Client: A proline sits in a loop at the heart of this site, next to a second proline and near an arginine-rich helix. The target is a RelE/ParE family toxin from a Rhodococcus type II toxin-antitoxin system, and the binder is a nanobody.

Target: MIESFADKETERVFHRQFSKKLPQDIQRIARRRLLLVDAATDINDLRVPPGNRLEKLAGDRAGQYSVRINDQYRICFTWRTTAAYNVEITDYH

Starting nanobody: EVQLVESGGGLVQAGESLRLSCAASGSTSGIELMGWYRQPPGKQREGVAAINSDGTTDYAESVKGRFAISKANAKNTVYLQMNSLRPEDTAVYYCKVFVRGKFYWGQGTQVTVSS

The predicted pose of the binder on its target:
């Protein structure tokens, strides 16, 4: 379940609103991924589909997880108990 | 409410094939994603394969080229064809669906591959 977003553009995409600041070609896929993050009650729910490439992040983003949108973009978030916090679509090229 | 029943598991020898089935029943309109995950003995759960409502599929690297996922929309059923089975494919296999913003999963079916 998503409890907070880190930015307005990610929140717009989640609510089916077009973002002028994000690439048009990722927004449908990004929203599909966000719906999965919102539906999850256990972090392991996000291991299906395997294309999510669920990963626990290190370095500057230690304590966060990511799910993949494509080779360039990911959704990053903090996971606590049953909820995702500070959810954002991030450029990871 | 969605209920999932997996079938087709069993004991086989390495190199053999199995076909898993998962039938969804109940409030099944609007299935967006169907897929499989597995839990090997003493190991973490891992995703295996998934198919979207538009027919696009994805696979874990460990099963690409050996496993094939398919669906029968009229029956709300997803299949996993598992070829060239290896002992490391031994696990409980779970079907999972995403329907109207919720995940549902079954009780699992055991697959055991002996060398």

How does the nanobody sit?

Consultant: The structures are predictions, and every verdict on binding is computed from them rather than measured. Numbering runs sequentially along each chain, without an antibody scheme. The nanobody's L33 and A50 rest on that proline, target P49, while its CDR3 phenylalanines, F98 and F103, cover target L36 and A39.

Client: Binder G101, in CDR3, grazes target A39. What does G101R do?

Consultant: It is predicted to strengthen binding, so this candidate becomes the template. The arginine lies near target R31, where like charges should repel, so the contacts don't explain the gain.

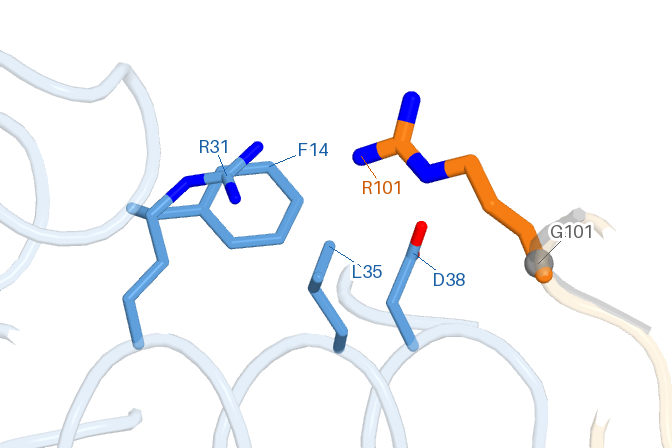
G101R beside target F14, R31, L35 and D38, with the old side chain gray, the new one orange and target residues blue. Throughout, dashed lines are the polar contacts of just the one model drawn; a bond that most other predictions lack is treated as absent in the text.

Client: Its neighbor K102 also just reaches target A39. What about K102R?

Consultant: Predicted affinity holds about level, and the template stays. Arginine keeps both the charge and the glancing contact.

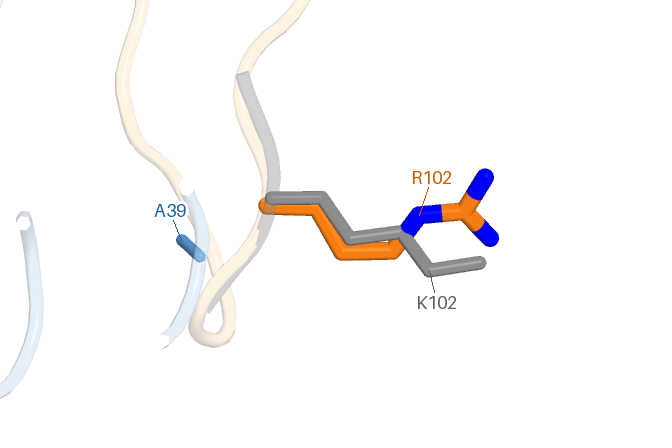
K102R with target A39.

Client: S53, in CDR2, has no stable contact with the target. And S53D?

Consultant: The prediction is roughly a tie, so it isn't kept. Aspartate forms a salt bridge with target R32, but the cost of shedding water may offset the attraction.

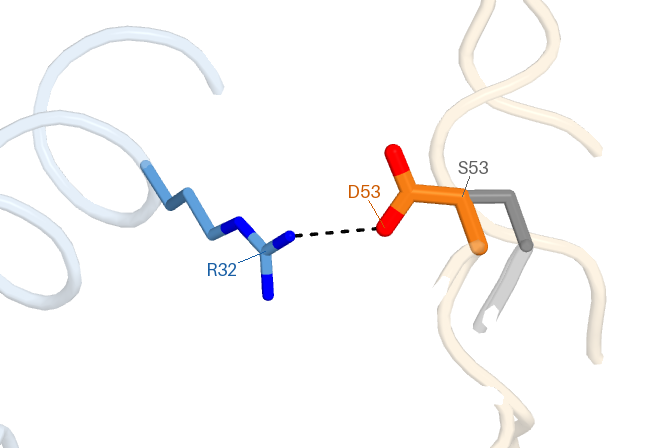
S53D with target R32.

Client: How about G30S in CDR1, where the glycine makes no lasting contact?

Consultant: Expected binding hardly moves, and the template stands. Serine finds no partner either, although binder R101 now lies against target L35.

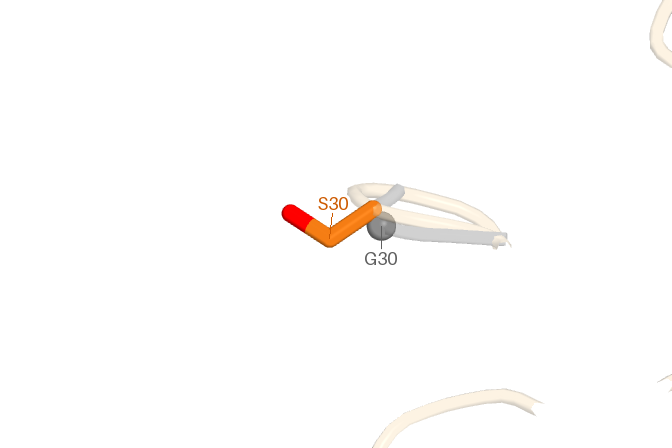
G30S, with no target residue near enough to draw.

Client: D58, in CDR2, rests on target P50 and hydrogen-bonds to the backbone of G51. What happens with D58N?

Consultant: Predicted affinity falls sharply, so aspartate stays. Asparagine makes the same contacts, which points to the lost charge as a possible cause. A negative group may suit this arginine-rich surface even without a salt bridge.

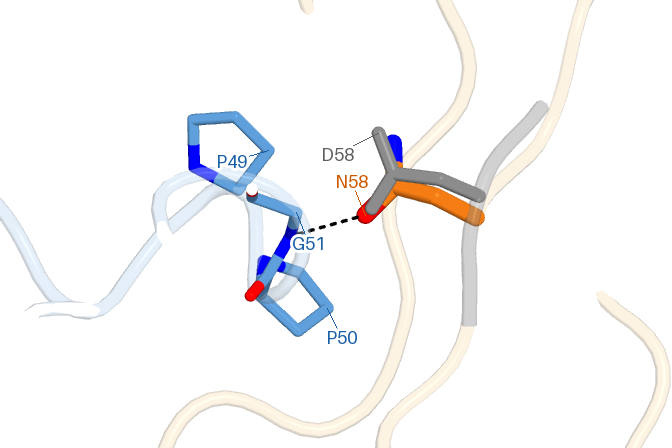
D58N with target P49, P50 and G51.

Client: Binder F98 covers target L35, L36 and A39. How does F98Y fare?

Consultant: It comes out behind in the prediction and is dropped. Tyrosine keeps L36 and A39 but loses L35, while binder L33 picks up target V48. The hydroxyl probably fits poorly on this nonpolar patch and shifts the ring.

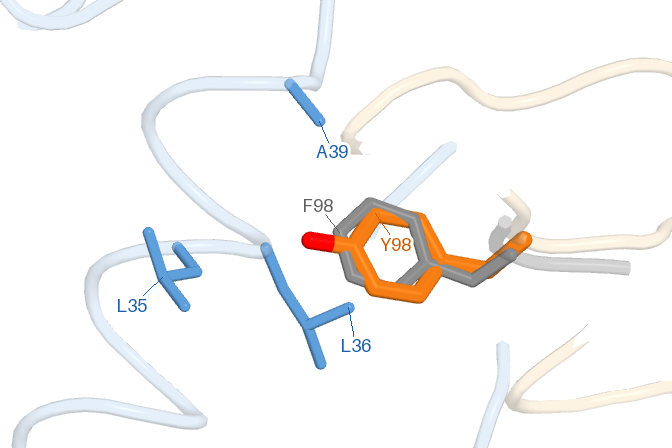
F98Y with target L35, L36 and A39.

Client: Binder R101 sits near the like charge of target R31. What about R101L?

Consultant: That candidate is expected to be a weaker binder, so arginine remains. Leucine only brushes target L35 and A39. Arginine's advantage over both glycine and leucine might come from its long reach and polar tip, but no steady contact shows that.

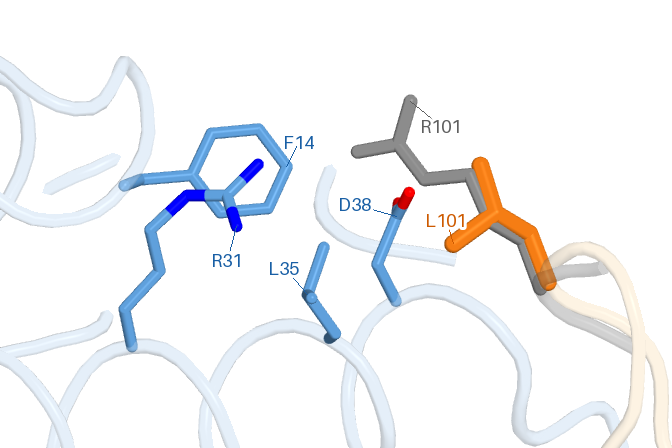
R101L with target F14, R31, L35 and D38.

Client: Binder S53 still lacks a partner. What does S53Y give?

Consultant: No real change in predicted affinity, and no new template. The ring makes no stable contact, though binder R101 again settles on target L35.

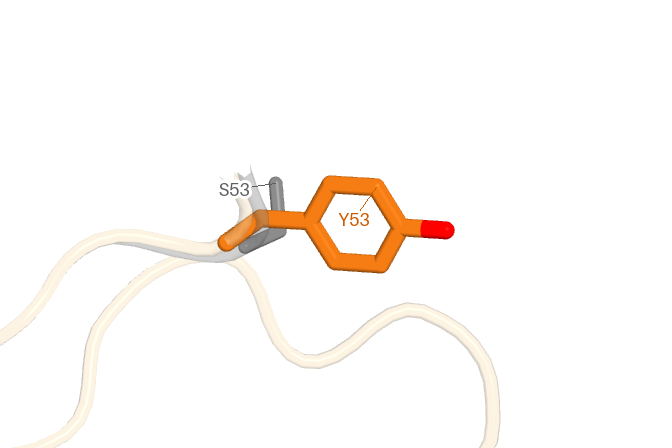
S53Y, with no target residue within drawing range.

Client: Consider D58R/Y59F/F103Y. Binder D58 holds target P50 and G51, Y59 skims P50, and F103 covers L36, A39, A40 and D45.

Consultant: The set is predicted to destabilize the complex severely and is discarded. No reliable binding arrangement emerges, so there are no contacts to read. Reversing the charge at 58 is a suspect, given D58N, but these mutations can't be separated.

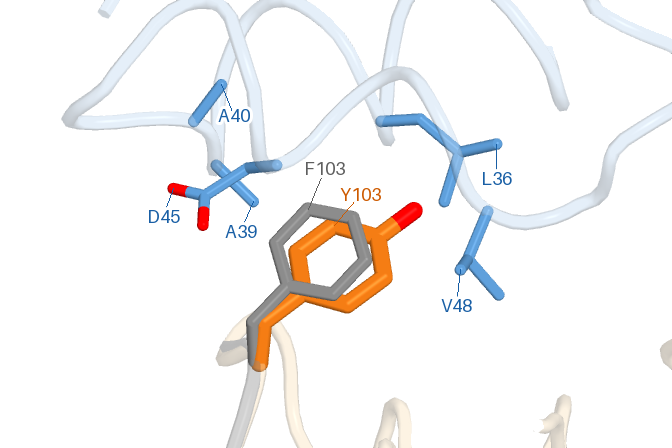
F103Y, overlaid on the template's pose, with target L36, A39, A40, D45 and V48.

Client: L33, in CDR1, leans on target P49. What about L33R?

Consultant: Predicted affinity drops steeply, and leucine stays. The nanobody can no longer be placed with confidence. A long, charged side chain is probably hard to bury against proline's nonpolar ring.

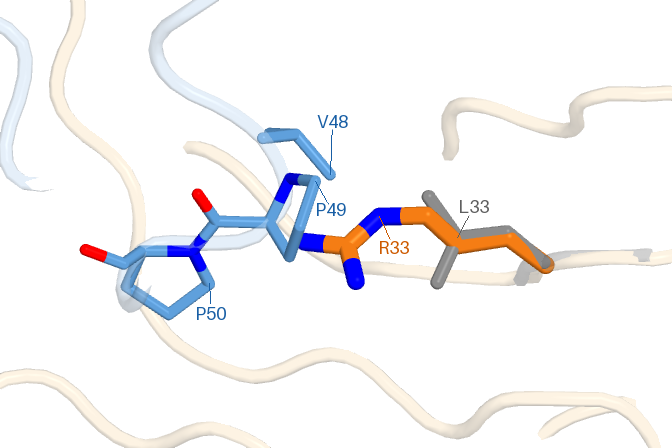
L33R, superimposed on the template's pose, with target V48, P49 and P50.

Client: N52, in CDR2, has no steady partner on the target. And N52W?

Consultant: This mutation is predicted to stabilize the complex and joins R101 in the template. Tryptophan lies against target R32, L36 and P49, so its broad ring likely fills unused space between helix and loop. Binder D54 also gains a salt bridge with R32, and D58 now packs against target G51.

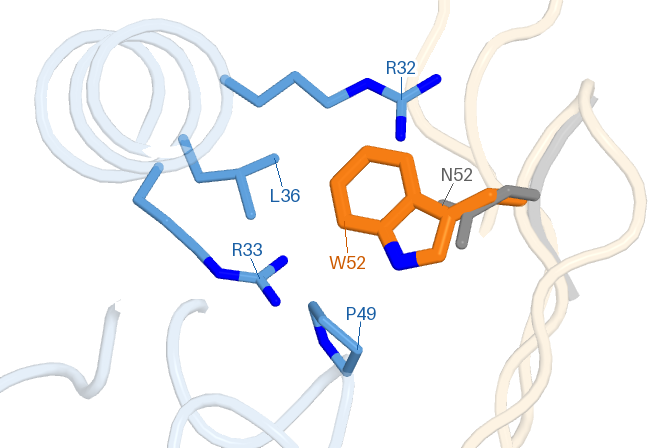
N52W with target R32, R33, L36 and P49.

Client: What about S53D/D54E/F103A? Binder S53 now grazes target R32, D54 pairs with it, and F103 spans L36, A39, A40 and D45.

Consultant: Together they are predicted to weaken binding, and none is kept. D53 and E54 both pair with R32, but A103 barely reaches A39. Binder K96 trades its salt bridge with target D45 for hydrogen bonds to the backbone of D45 and V48. Binder R45 pairs with D45 instead, and binder E61 loses its bridge to target R53. The missing ring is a plausible cause, though it isn't isolated.

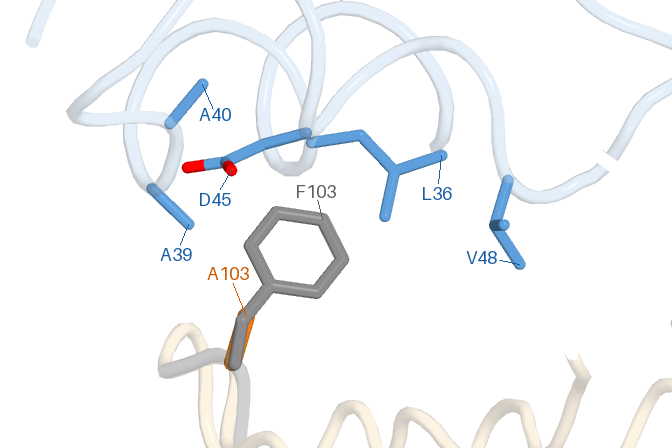
F103A with target L36, A39, A40, D45 and V48.

Client: R100, in CDR3, keeps no regular contact with the target. Does R100Q matter?

Consultant: The candidate is about even with the template in the prediction, so arginine stays. Glutamine also has no partner, although binder K96 adds a hydrogen bond to the backbone of target D45.

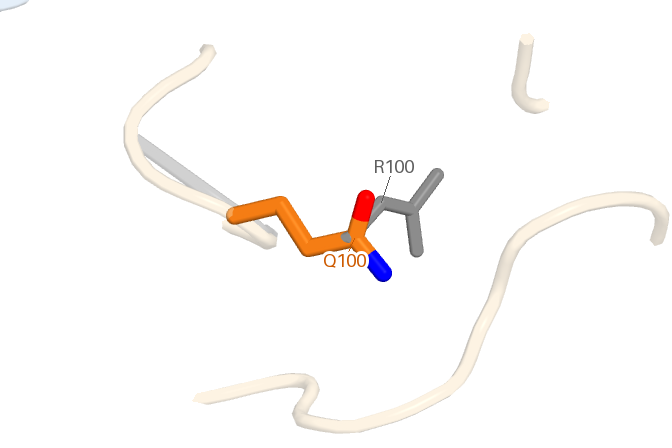
R100Q, with no target residue close enough to show.

Client: And G30S on this template, where binder G30 still has no stable contact?

Consultant: Predicted binding is again essentially unchanged, and glycine remains. Serine stays clear of the target.

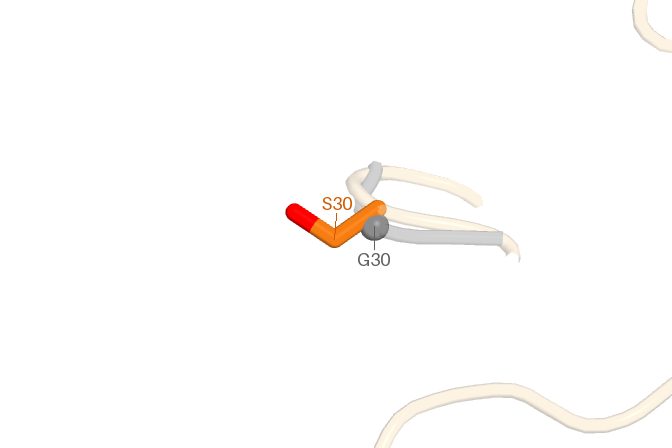
G30S, without any target residue near enough to include.

Client: Take L33I/D58Q/R101P. Binder L33 rests on target P49, D58 holds P50 and G51, and R101 is near R31.

Consultant: It comes out far behind in the prediction and is set aside. The model yields no trustworthy pose. Removing the charge at 58, branching the side chain at 33 or constraining CDR3 with proline could each contribute.

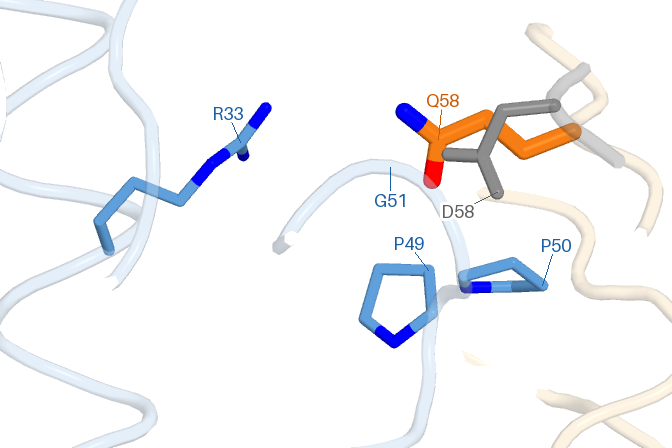
D58Q with target R33, P49, P50 and G51.

Client: How about S53D/D54G/K102R? Binder S53 skims target R32, D54 forms a salt bridge with it, and K102 now has no steady contact.

Consultant: Predicted affinity rises, and all three enter the template. D53 takes over the bridge to R32, G54 has no partner, and R102 brushes target A39. Glycine may help the CDR2 turn position the aspartate. S53D and K102R each looked neutral on an earlier template, but D54G never appears alone, so the credit belongs to the set.

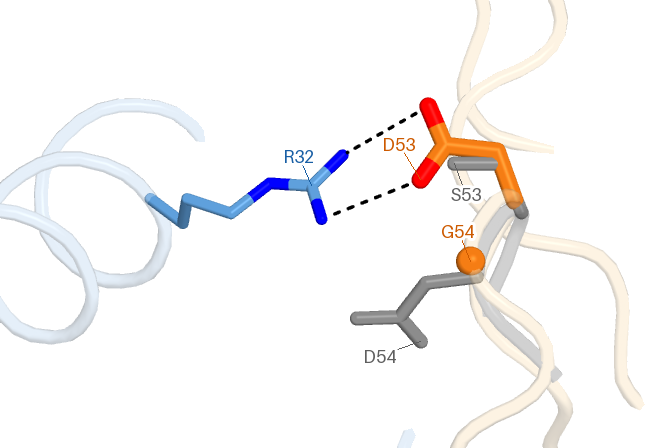
S53D/D54G with target R32.

Client: Binder F103 still lies across target L36, A39, A40 and D45. What does F103W do?

Consultant: It is expected to be a weaker binder, so phenylalanine stays. Tryptophan keeps L36 and A39 and reaches V48, but gives up A40 and D45, while binder K96 gains a hydrogen bond to D45's backbone. The larger ring probably can't sit in the same spot.

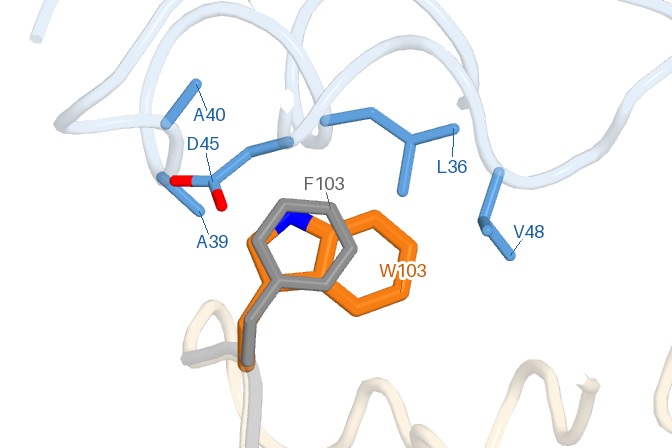
F103W with target L36, A39, A40, D45 and V48.

Client: And E32Y/A50I/F98G? Binder E32 pairs with target R32, A50 touches P49, and F98 covers L35, L36 and A39.

Consultant: The combination is predicted to weaken binding greatly, leaving the template as it is. No dependable pose is found. It removes an acid and an aromatic ring and may crowd P49, so no single mutation can be blamed.

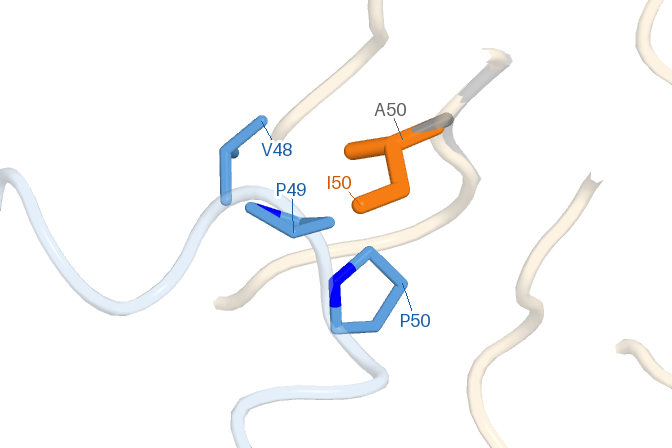
A50I, laid over the template's pose, with target V48, P49 and P50.

Client: Which design is best overall?

Consultant: The one carrying N52W/S53D/D54G/G101R/K102R. It is expected to be a much stronger binder than the starting nanobody, and its interface is predicted with confidence.

Final nanobody: EVQLVESGGGLVQAGESLRLSCAASGSTSGIELMGWYRQPPGKQREGVAAIWDGGTTDYAESVKGRFAISKANAKNTVYLQMNSLRPEDTAVYYCKVFVRRRFYWGQGTQVTVSS

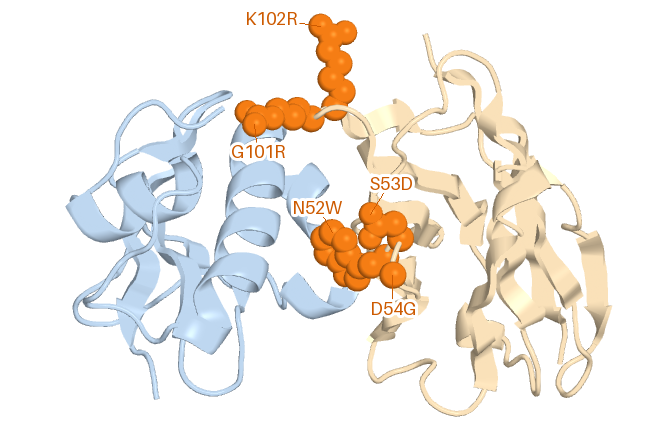
The whole final complex, with the target pale blue, the binder pale orange and side chains that differ from the start as orange spheres.

Client: So what does this target want from a binder?

Consultant: The predictions favor nonpolar cover with acids around it. Binder L33, A50 and W52 enclose target P49, with the tryptophan also reaching R32 and L36. Binder F98 and F103 cover the helix face around L36 and A39, and phenylalanine is the preferred ring at both. Binder E32 and D53, the latter followed by glycine, pair with target R32, while D58 holds P50 and G51. Binder K96 pairs with target D45, and framework Y37 and R45 rest on target V48 and N44. Arginine is favored at binder 101, for unclear reasons.

The predictions argue against removing the charge at binder 58, or putting arginine at 33, tyrosine at 98, leucine at 101 or tryptophan at 103. The mutations at 30 and 100 make little difference, and an added salt bridge alone need not raise predicted affinity.